# Minibinder replacements against an ArsR/SmtB family transcription factor

The target is an ArsR/SmtB family transcription factor from Actinomycetota.

Target sequence: MSIVKTQIGNRLLDGVSEPPMDNDEAAELAELFQALGDPTRLRILSVLDTACIPVGAIAEATGLRQPAVSHHLRVLRDRGLVRPERRGAYIYYCASTEALRPAIDAARVLLGDRGPR

Starting binder sequence: MKKYIKILKEFVEENPEFREEAEKLIQGMEKEVEKVEKKGLKSEKEKRRKSLLMAALAALFLLLAERKKEEAAQ

Predicted starting complex, target first:
Amino acid sequence: MSIVKTQIGNRLLDGVSEPPMDNDEAAELAELFQALGDPTRLRILSVLDTACIPVGAIAEATGLRQPAVSHHLRVLRDRGLVRPERRGAYIYYCASTEALRPAIDAARVLLGDRGPR
Amino acid sequence: MKKYIKILKEFVEENPEFREEAEKLIQGMEKEVEKVEKKGLKSEKEKRRKSLLMAALAALFLLLAERKKEEAAQ
């Protein structure tokens, strides 16, 4: 039962019926949102899918310099949003889950119908 | 992991205008659940990490969809 649903139920039935989110879970979720809460990292995620591509391709697609792309990819990797893959002399990156690209795509559609803000 | 898929499906049932936006997200989550259930993929800590990621992605979708729904009501 969600926090919102529990609070509404409390008004109608009785006091708080659900404990708050665990501290460790809240901290881990906050770190995920902090990693997502950056325009450059969102742009990098928008060009990634489960098929891994090299850092140079990400830099070309985003218009960012490779050192900046590498830095942001390390942040995303440390939070489990992207996965590195070494292929010979090059390192490749891809979305860590099948759900990541669809979530970013959905966000673009939901925001895009409002126009630029 | 499966509970976030259920939450999204229930939201779409109540708000069918968002079916198109949610469909690929739900399918991606279902594929990820299938990978985990086939075994040989992840430790319990990695399963928990993926579950938290699914929660974050579902929350992002629901917040944006609710905001757009309120705008449409104006």

All structures and binding changes here are computed, not measured, and reflect how a predictive model rates each mutant's interface.

## Lys31Tyr/Arg67Ala

In the starting binder, Lys31 on helix 2 rests against target Glu98, and Arg67 on helix 3 grazes target Leu111. The pair of replacements is predicted to be neutral, so the starting design stays. Tyr31 still meets Glu98, although binder Lys35 loses its salt bridge to that residue. Ala67 makes no lasting contact, and the arginine's light touch seems dispensable.

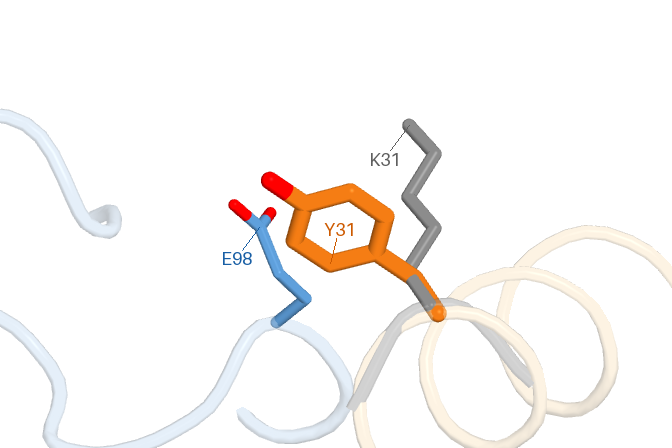
Lys31Tyr beside target Glu98, with the old side chain gray, the new one orange and the target's residues blue. These views use one predicted model apiece and draw its polar contacts as dashes; the text follows the consensus of the predictions, so the two can differ.

## Leu25Tyr/Leu52Ala/Arg67Ser

Leu25 lies against target Ala99 and Ala103, Leu52 against target Glu28, and Arg67 just reaches target Leu111. The modelled interface deteriorates sharply, and the mutant is dropped. It has no reliable placement on the target. Tyrosine may be too bulky opposite the two alanines, or shortening Leu52 may remove useful packing.

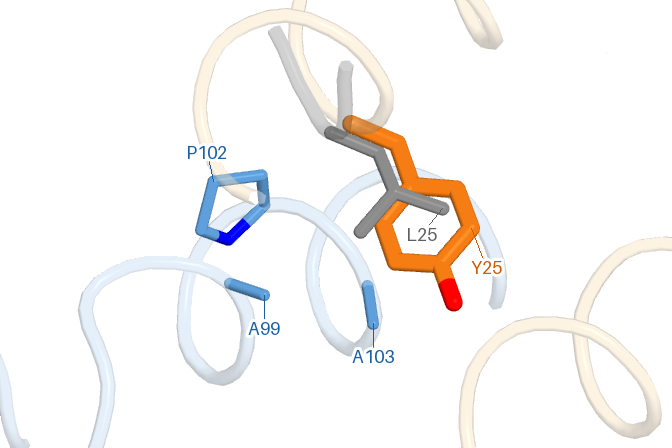
Leu25Tyr with target Ala99, Pro102 and Ala103.

## Glu32Asp/Leu57Phe

Glu32 hydrogen-bonds to Thr97 and the Glu98 backbone in a target loop, while Leu57 sits against target Ala99, Leu100 and Ala103. This mutant is predicted to be beneficial and becomes the best design so far. Asp32 bonds to the backbone of both Glu98 and Ala99, and Phe57 adds target Leu81 to the leucine's partners. The shorter acid probably suits the backbone amides at the start of the target helix, and the ring may fill the nonpolar patch better.

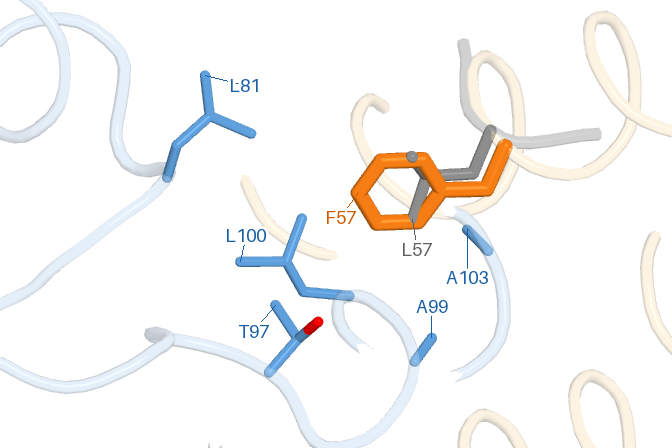
Leu57Phe with target Leu81, Ala99, Leu100 and Ala103.

## Gly28Ala/Lys31Gln/Leu53Glu

Gly28 skims target Glu98 and Ala99, Lys31 leans on Glu98, and Leu53 now lies against target Leu32 and Leu81. The combination is predicted to be strongly deleterious and is not kept. No dependable complex emerges. Placing a carboxylate between two leucines is a plausible cause, though the other replacements may contribute.

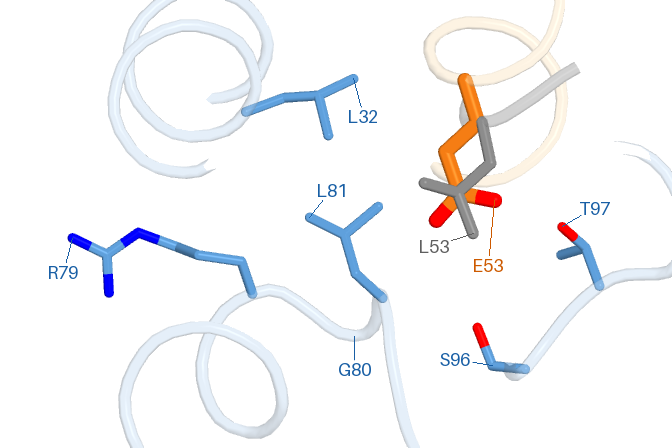
Leu53Glu with target Leu32, Gly80, Leu81 and Thr97.

## Asp32Ala/Lys35Glu/Phe57Leu

Asp32 bonds to the target backbone, Lys35 forms a salt bridge with target Glu98, and Phe57 covers the patch around target Leu100. A large deterioration of the modelled interface rules this mutant out. Its position on the target is uncertain. Each replacement could hurt: the alanine side chain cannot hydrogen-bond, Glu35 would face a like charge, and leucine has less reach.

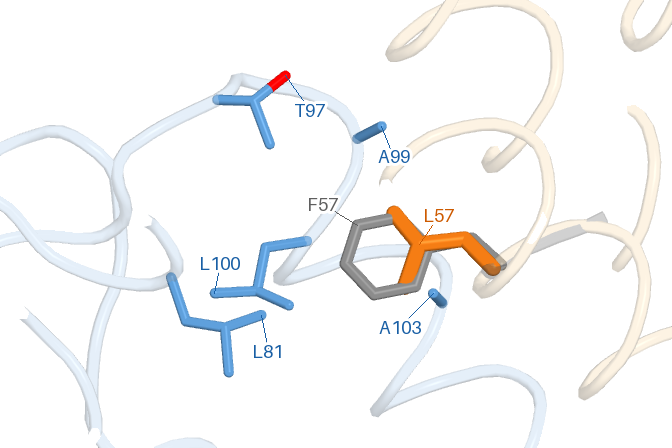
Phe57Leu with target Leu81, Ala99, Leu100 and Ala103.

## Asp32Glu/Ser51Asn

Asp32 engages the backbone of target Glu98 and Ala99, whereas Ser51 has no stable partner. The modelled interface deteriorates, so neither replacement is retained. Glu32 keeps the bond to Glu98 but loses the one to Ala99. Since Asn51 also stays out of contact, the acid's extra methylene is the likelier cause.

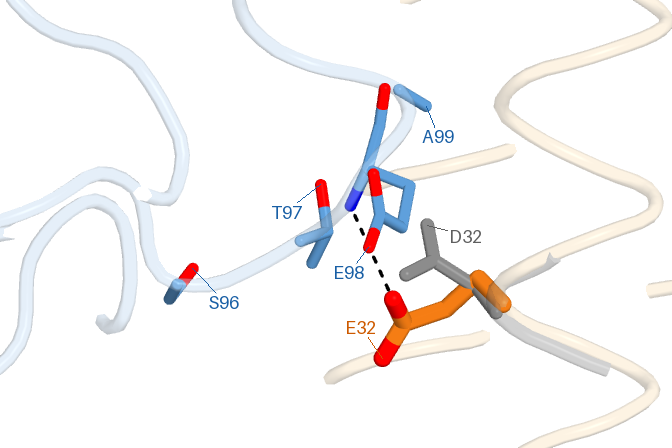
Asp32Glu with target Ser96, Thr97, Glu98 and Ala99.

## Phe18Tyr/Gly28Asn

Phe18, in a binder loop, touches target Leu110, and Gly28 brushes target Glu98 and Ala99. Predicted to be highly deleterious, the mutant is set aside. Tyr18 still meets Leu110, and Asn28 presses on target Glu98 and Pro102. The added contacts do not explain the decline, though a side chain at position 28 may crowd the interface.

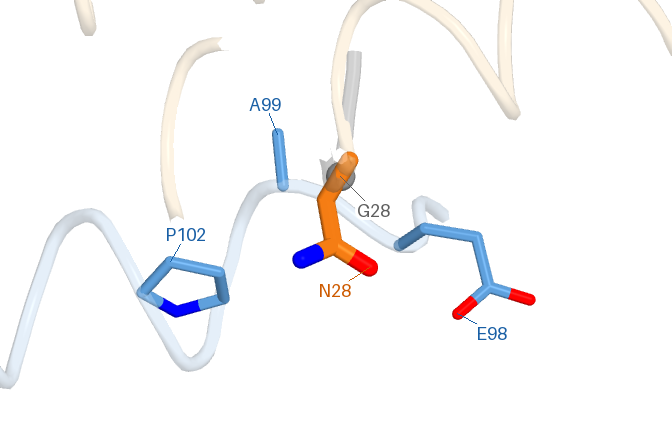
Gly28Asn with target Glu98, Ala99 and Pro102.

## Arg49Val/Phe61Glu

Arg49 lightly contacts target Asp78, and Phe61 rests on target Ala106 and Leu110. The modelled interface deteriorates greatly, and both replacements are discarded. The binder cannot be placed with confidence. Glutamate probably suits the nonpolar surface poorly, but losing the arginine may matter too.

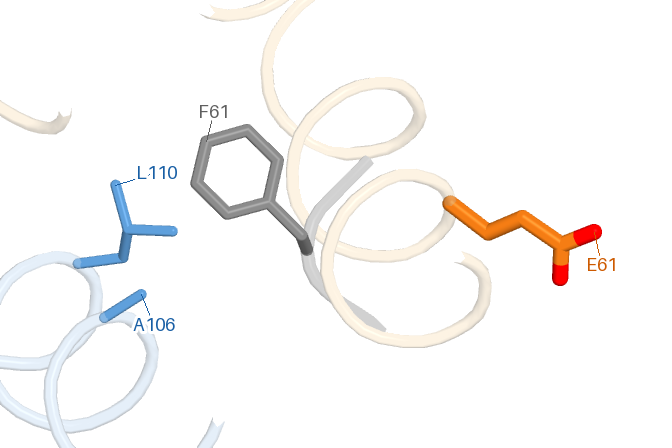
Phe61Glu, laid onto the earlier design's pose, with target Ala106 and Leu110.

## Phe18Leu/Phe57Gln

Phe18 contacts target Leu110, while Phe57 spans target Leu81, Ala99, Leu100 and Ala103. Replacing both rings is predicted to be severely deleterious, so they stay. The model finds no convincing arrangement, perhaps because a polar amide cannot stand in for the hydrophobic packing at position 57.

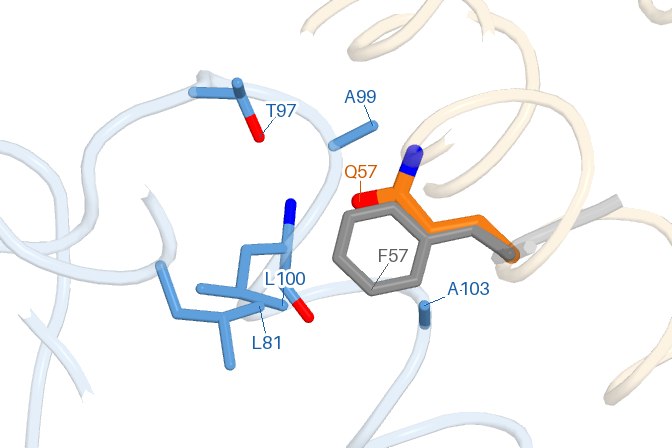
Phe57Gln with target Leu81, Ala99, Leu100 and Ala103.

## Leu53Asn/Phe61Val

Leu53 sits against target Leu32 and Leu81, and Phe61 against target Ala106 and Leu110. Here the modelled interface deteriorates steeply, and the mutant is rejected. Asn53 trades its leucine contacts for a hydrogen bond to the backbone of target Gly80, while Val61 scarcely reaches the target helix. One polar bond apparently cannot repay the packing lost at two sites.

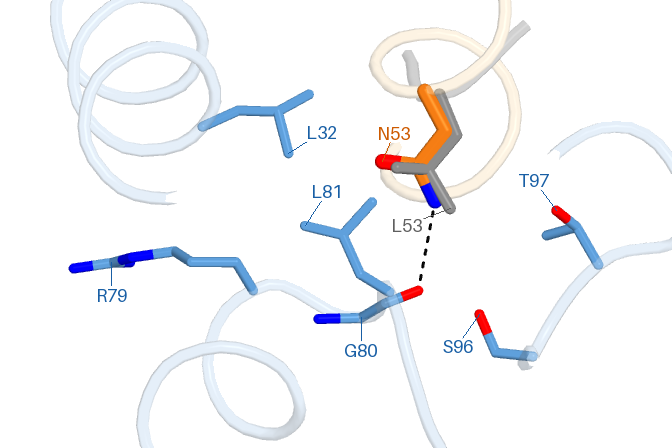
Leu53Asn with target Leu32, Gly80 and Leu81.

## Lys6Arg/Glu66Lys

Neither Lys6 on helix 1 nor Glu66 on helix 3 has a persistent target contact. The modelled interface improves, making this the best design so far. Arg6 and Lys66 also lack such contacts, so the interface offers no direct explanation. A more positive binder might suit the acidic residues around the target site.

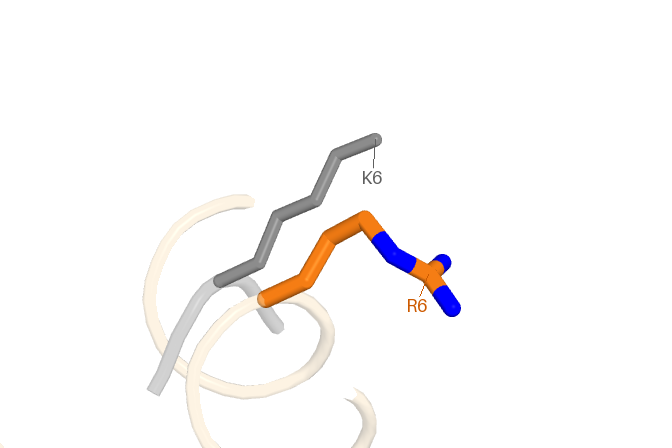
Lys6Arg, with no target residue near enough to draw.

## Lys50Leu/Met54Gln/Leu63Met

On helix 3, Lys50 hydrogen-bonds to the backbone of target Ser96, while Met54 and Leu63 have no consistent partner. The three replacements together are predicted to be beneficial and are carried forward. Leu50 only grazes target Thr97, and Gln54 and Met63 remain out of contact. Binder Leu60 gains target Ala107, but Leu25 loses target Ala99 and Asp32 loses a hydrogen bond to target Thr97. These mixed shifts leave the cause unclear.

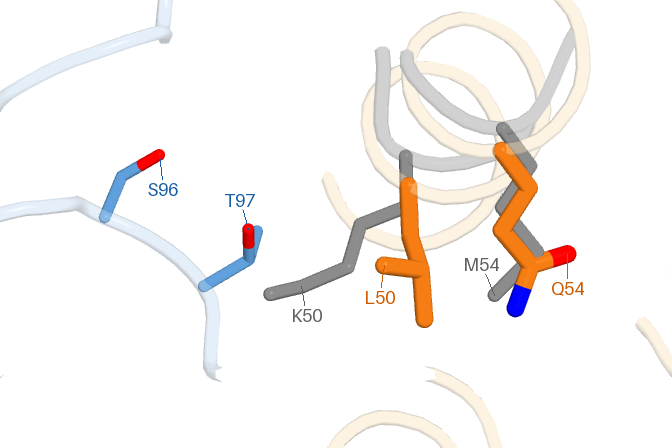
Lys50Leu/Met54Gln with target Ser96 and Thr97.

## Leu53Val/Ala65Ile

Leu53 bridges target Leu32 and Leu81, and Ala65 just brushes target Leu110. The modelled interface deteriorates badly, leaving the best design so far unchanged. Ile65 settles against Leu110, but Val53 reaches only Leu32. Asp32 also loses its bond to target Ala99, and Leu60 leaves target Ala107. Valine may be too short, or isoleucine may nudge the binder out of position.

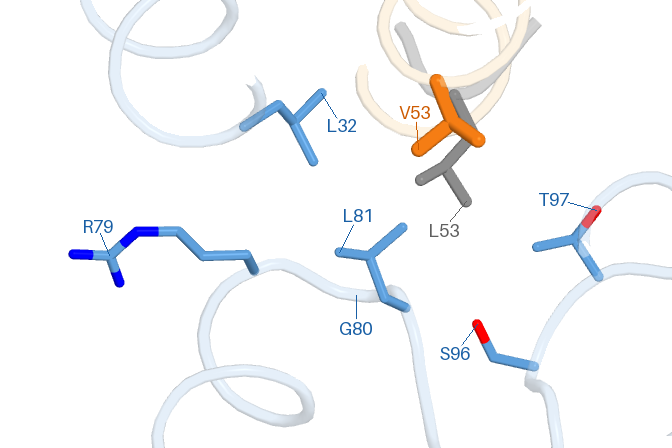
Leu53Val with target Leu32, Gly80 and Leu81.

## Gly28Tyr/Ala65Trp

Gly28 makes glancing contact with target Glu98 and Ala99, as Ala65 does with target Leu110. The larger side chains are predicted to be strongly deleterious and are not adopted. Tyr28 meets target Glu98, Ala99 and Pro102, and Trp65 meets Leu110, but Phe57 loses target Leu81. The new rings may prop the binder away from the hydrophobic patch.

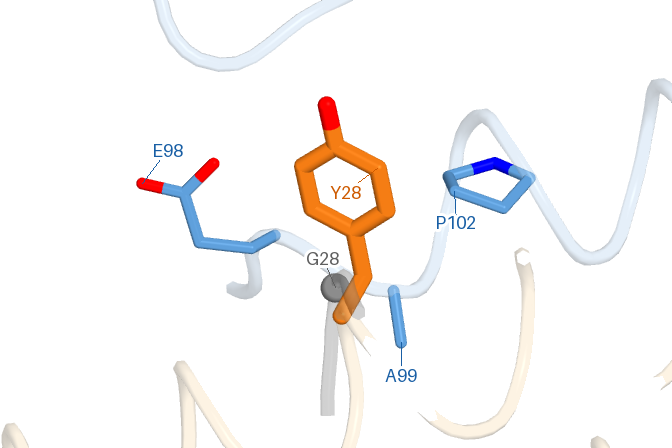
Gly28Tyr with target Glu98, Ala99 and Pro102.

## Asp32Glu/Leu50Lys/Phe57Leu

This mutant restores three starting residues. Beforehand, Asp32 bonds to the backbone of target Glu98 and Ala99, Leu50 skims target Thr97, and Phe57 extends to target Leu81. The modelled interface deteriorates sharply, and the reversal is dropped. Glu32 bonds to Thr97 and Glu98 but not Ala99, Lys50 only brushes target Ser96, and Leu57 falls short of Leu81. Binder Leu53 also leaves target Leu32 and Leu81, suggesting that Asp32 and Phe57 help seat it there.

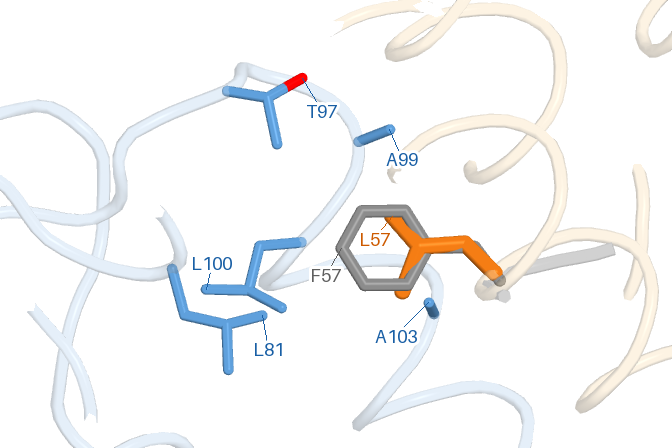
Phe57Leu with target Leu81, Thr97, Ala99, Leu100 and Ala103.

## Arg49Val/Arg67Lys

Arg49 now rests on target Gly80, and Arg67 has no lasting contact. The pair is predicted to be highly deleterious, so both arginines remain. Val49 still touches Gly80 and Lys67 stays clear, but Asp32 loses its bond to target Ala99, Phe57 leaves target Leu81, and Leu60 leaves target Ala107. Valine, a weaker helix former, may disturb how helix 3 sits.

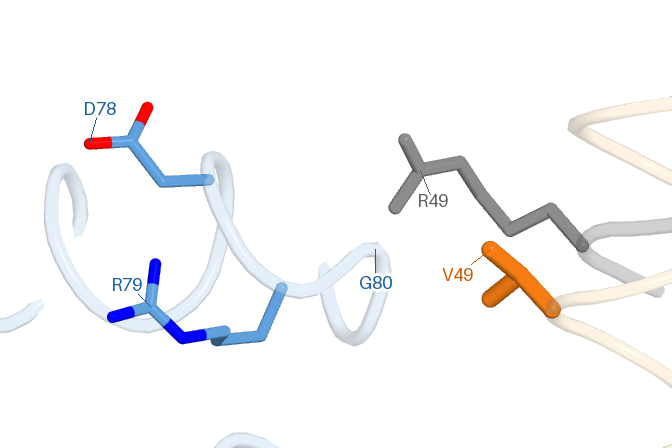
Arg49Val with target Asp78, Arg79 and Gly80.

## Asp32Lys/Lys68Phe

Asp32 hydrogen-bonds to the backbone of target Glu98 and Ala99, and Lys68 lies along target Leu110. The modelled interface deteriorates severely, and the mutant is not kept. No trustworthy placement results. Lysine's charged side chain cannot accept those backbone bonds, a likely cause, though the effect of Phe68 cannot be separated.

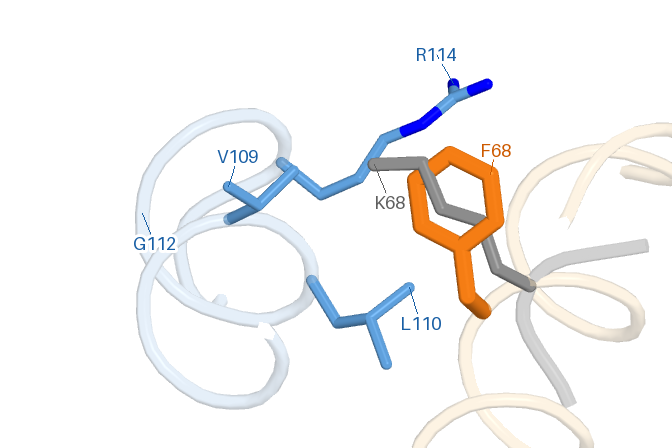
Lys68Phe with target Val109, Leu110, Gly112 and Arg114.

## Glu32Asp/Leu57Phe/Lys6Arg/Glu66Lys/Lys50Leu/Met54Gln/Leu63Met

The best design overall carries these seven replacements. Its interface is modelled with confidence and is predicted to be far better than the starting one.

Final binder sequence: MKKYIRILKEFVEENPEFREEAEKLIQGMEKDVEKVEKKGLKSEKEKRRLSLLQAAFAALFLMLAKRKKEEAAQ

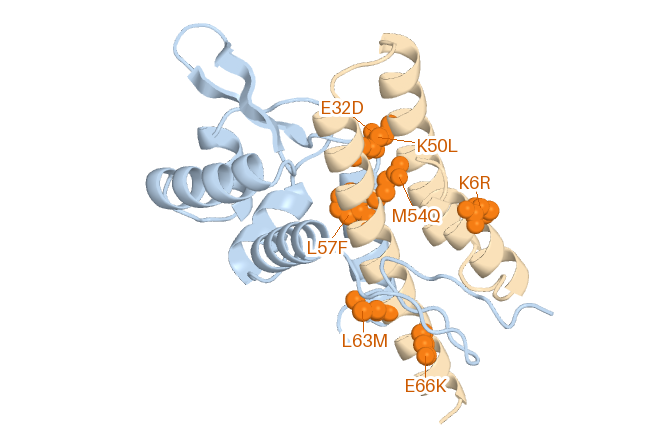
The final complex, with the target pale blue, the binder pale orange and side chains that differ from the start as orange spheres.

The predictions favor a hydrophobic face on binder helix 3. Leu53 spans target Leu32 and Leu81, Phe57 covers the patch around target Leu81 and Leu100, and Leu60, Phe61 and Leu64 follow the target helix from Ala106 to Leu111. Binder Phe18 and Lys68 help enclose target Leu110.

Among polar contacts, they favor a short acid at binder position 32 for the backbone of target Glu98 and Ala99. Binder Lys35 and Arg48 supply positive partners for target Glu98 and Glu28, respectively.

Because every mutant combines replacements, the individual cautions are inferences. The predictions argue against polar or smaller side chains at binder positions 53, 57 and 61, added bulk at Gly28 and Ala65, valine at position 49, and exchanging Asp32 for a longer, neutral or positive residue.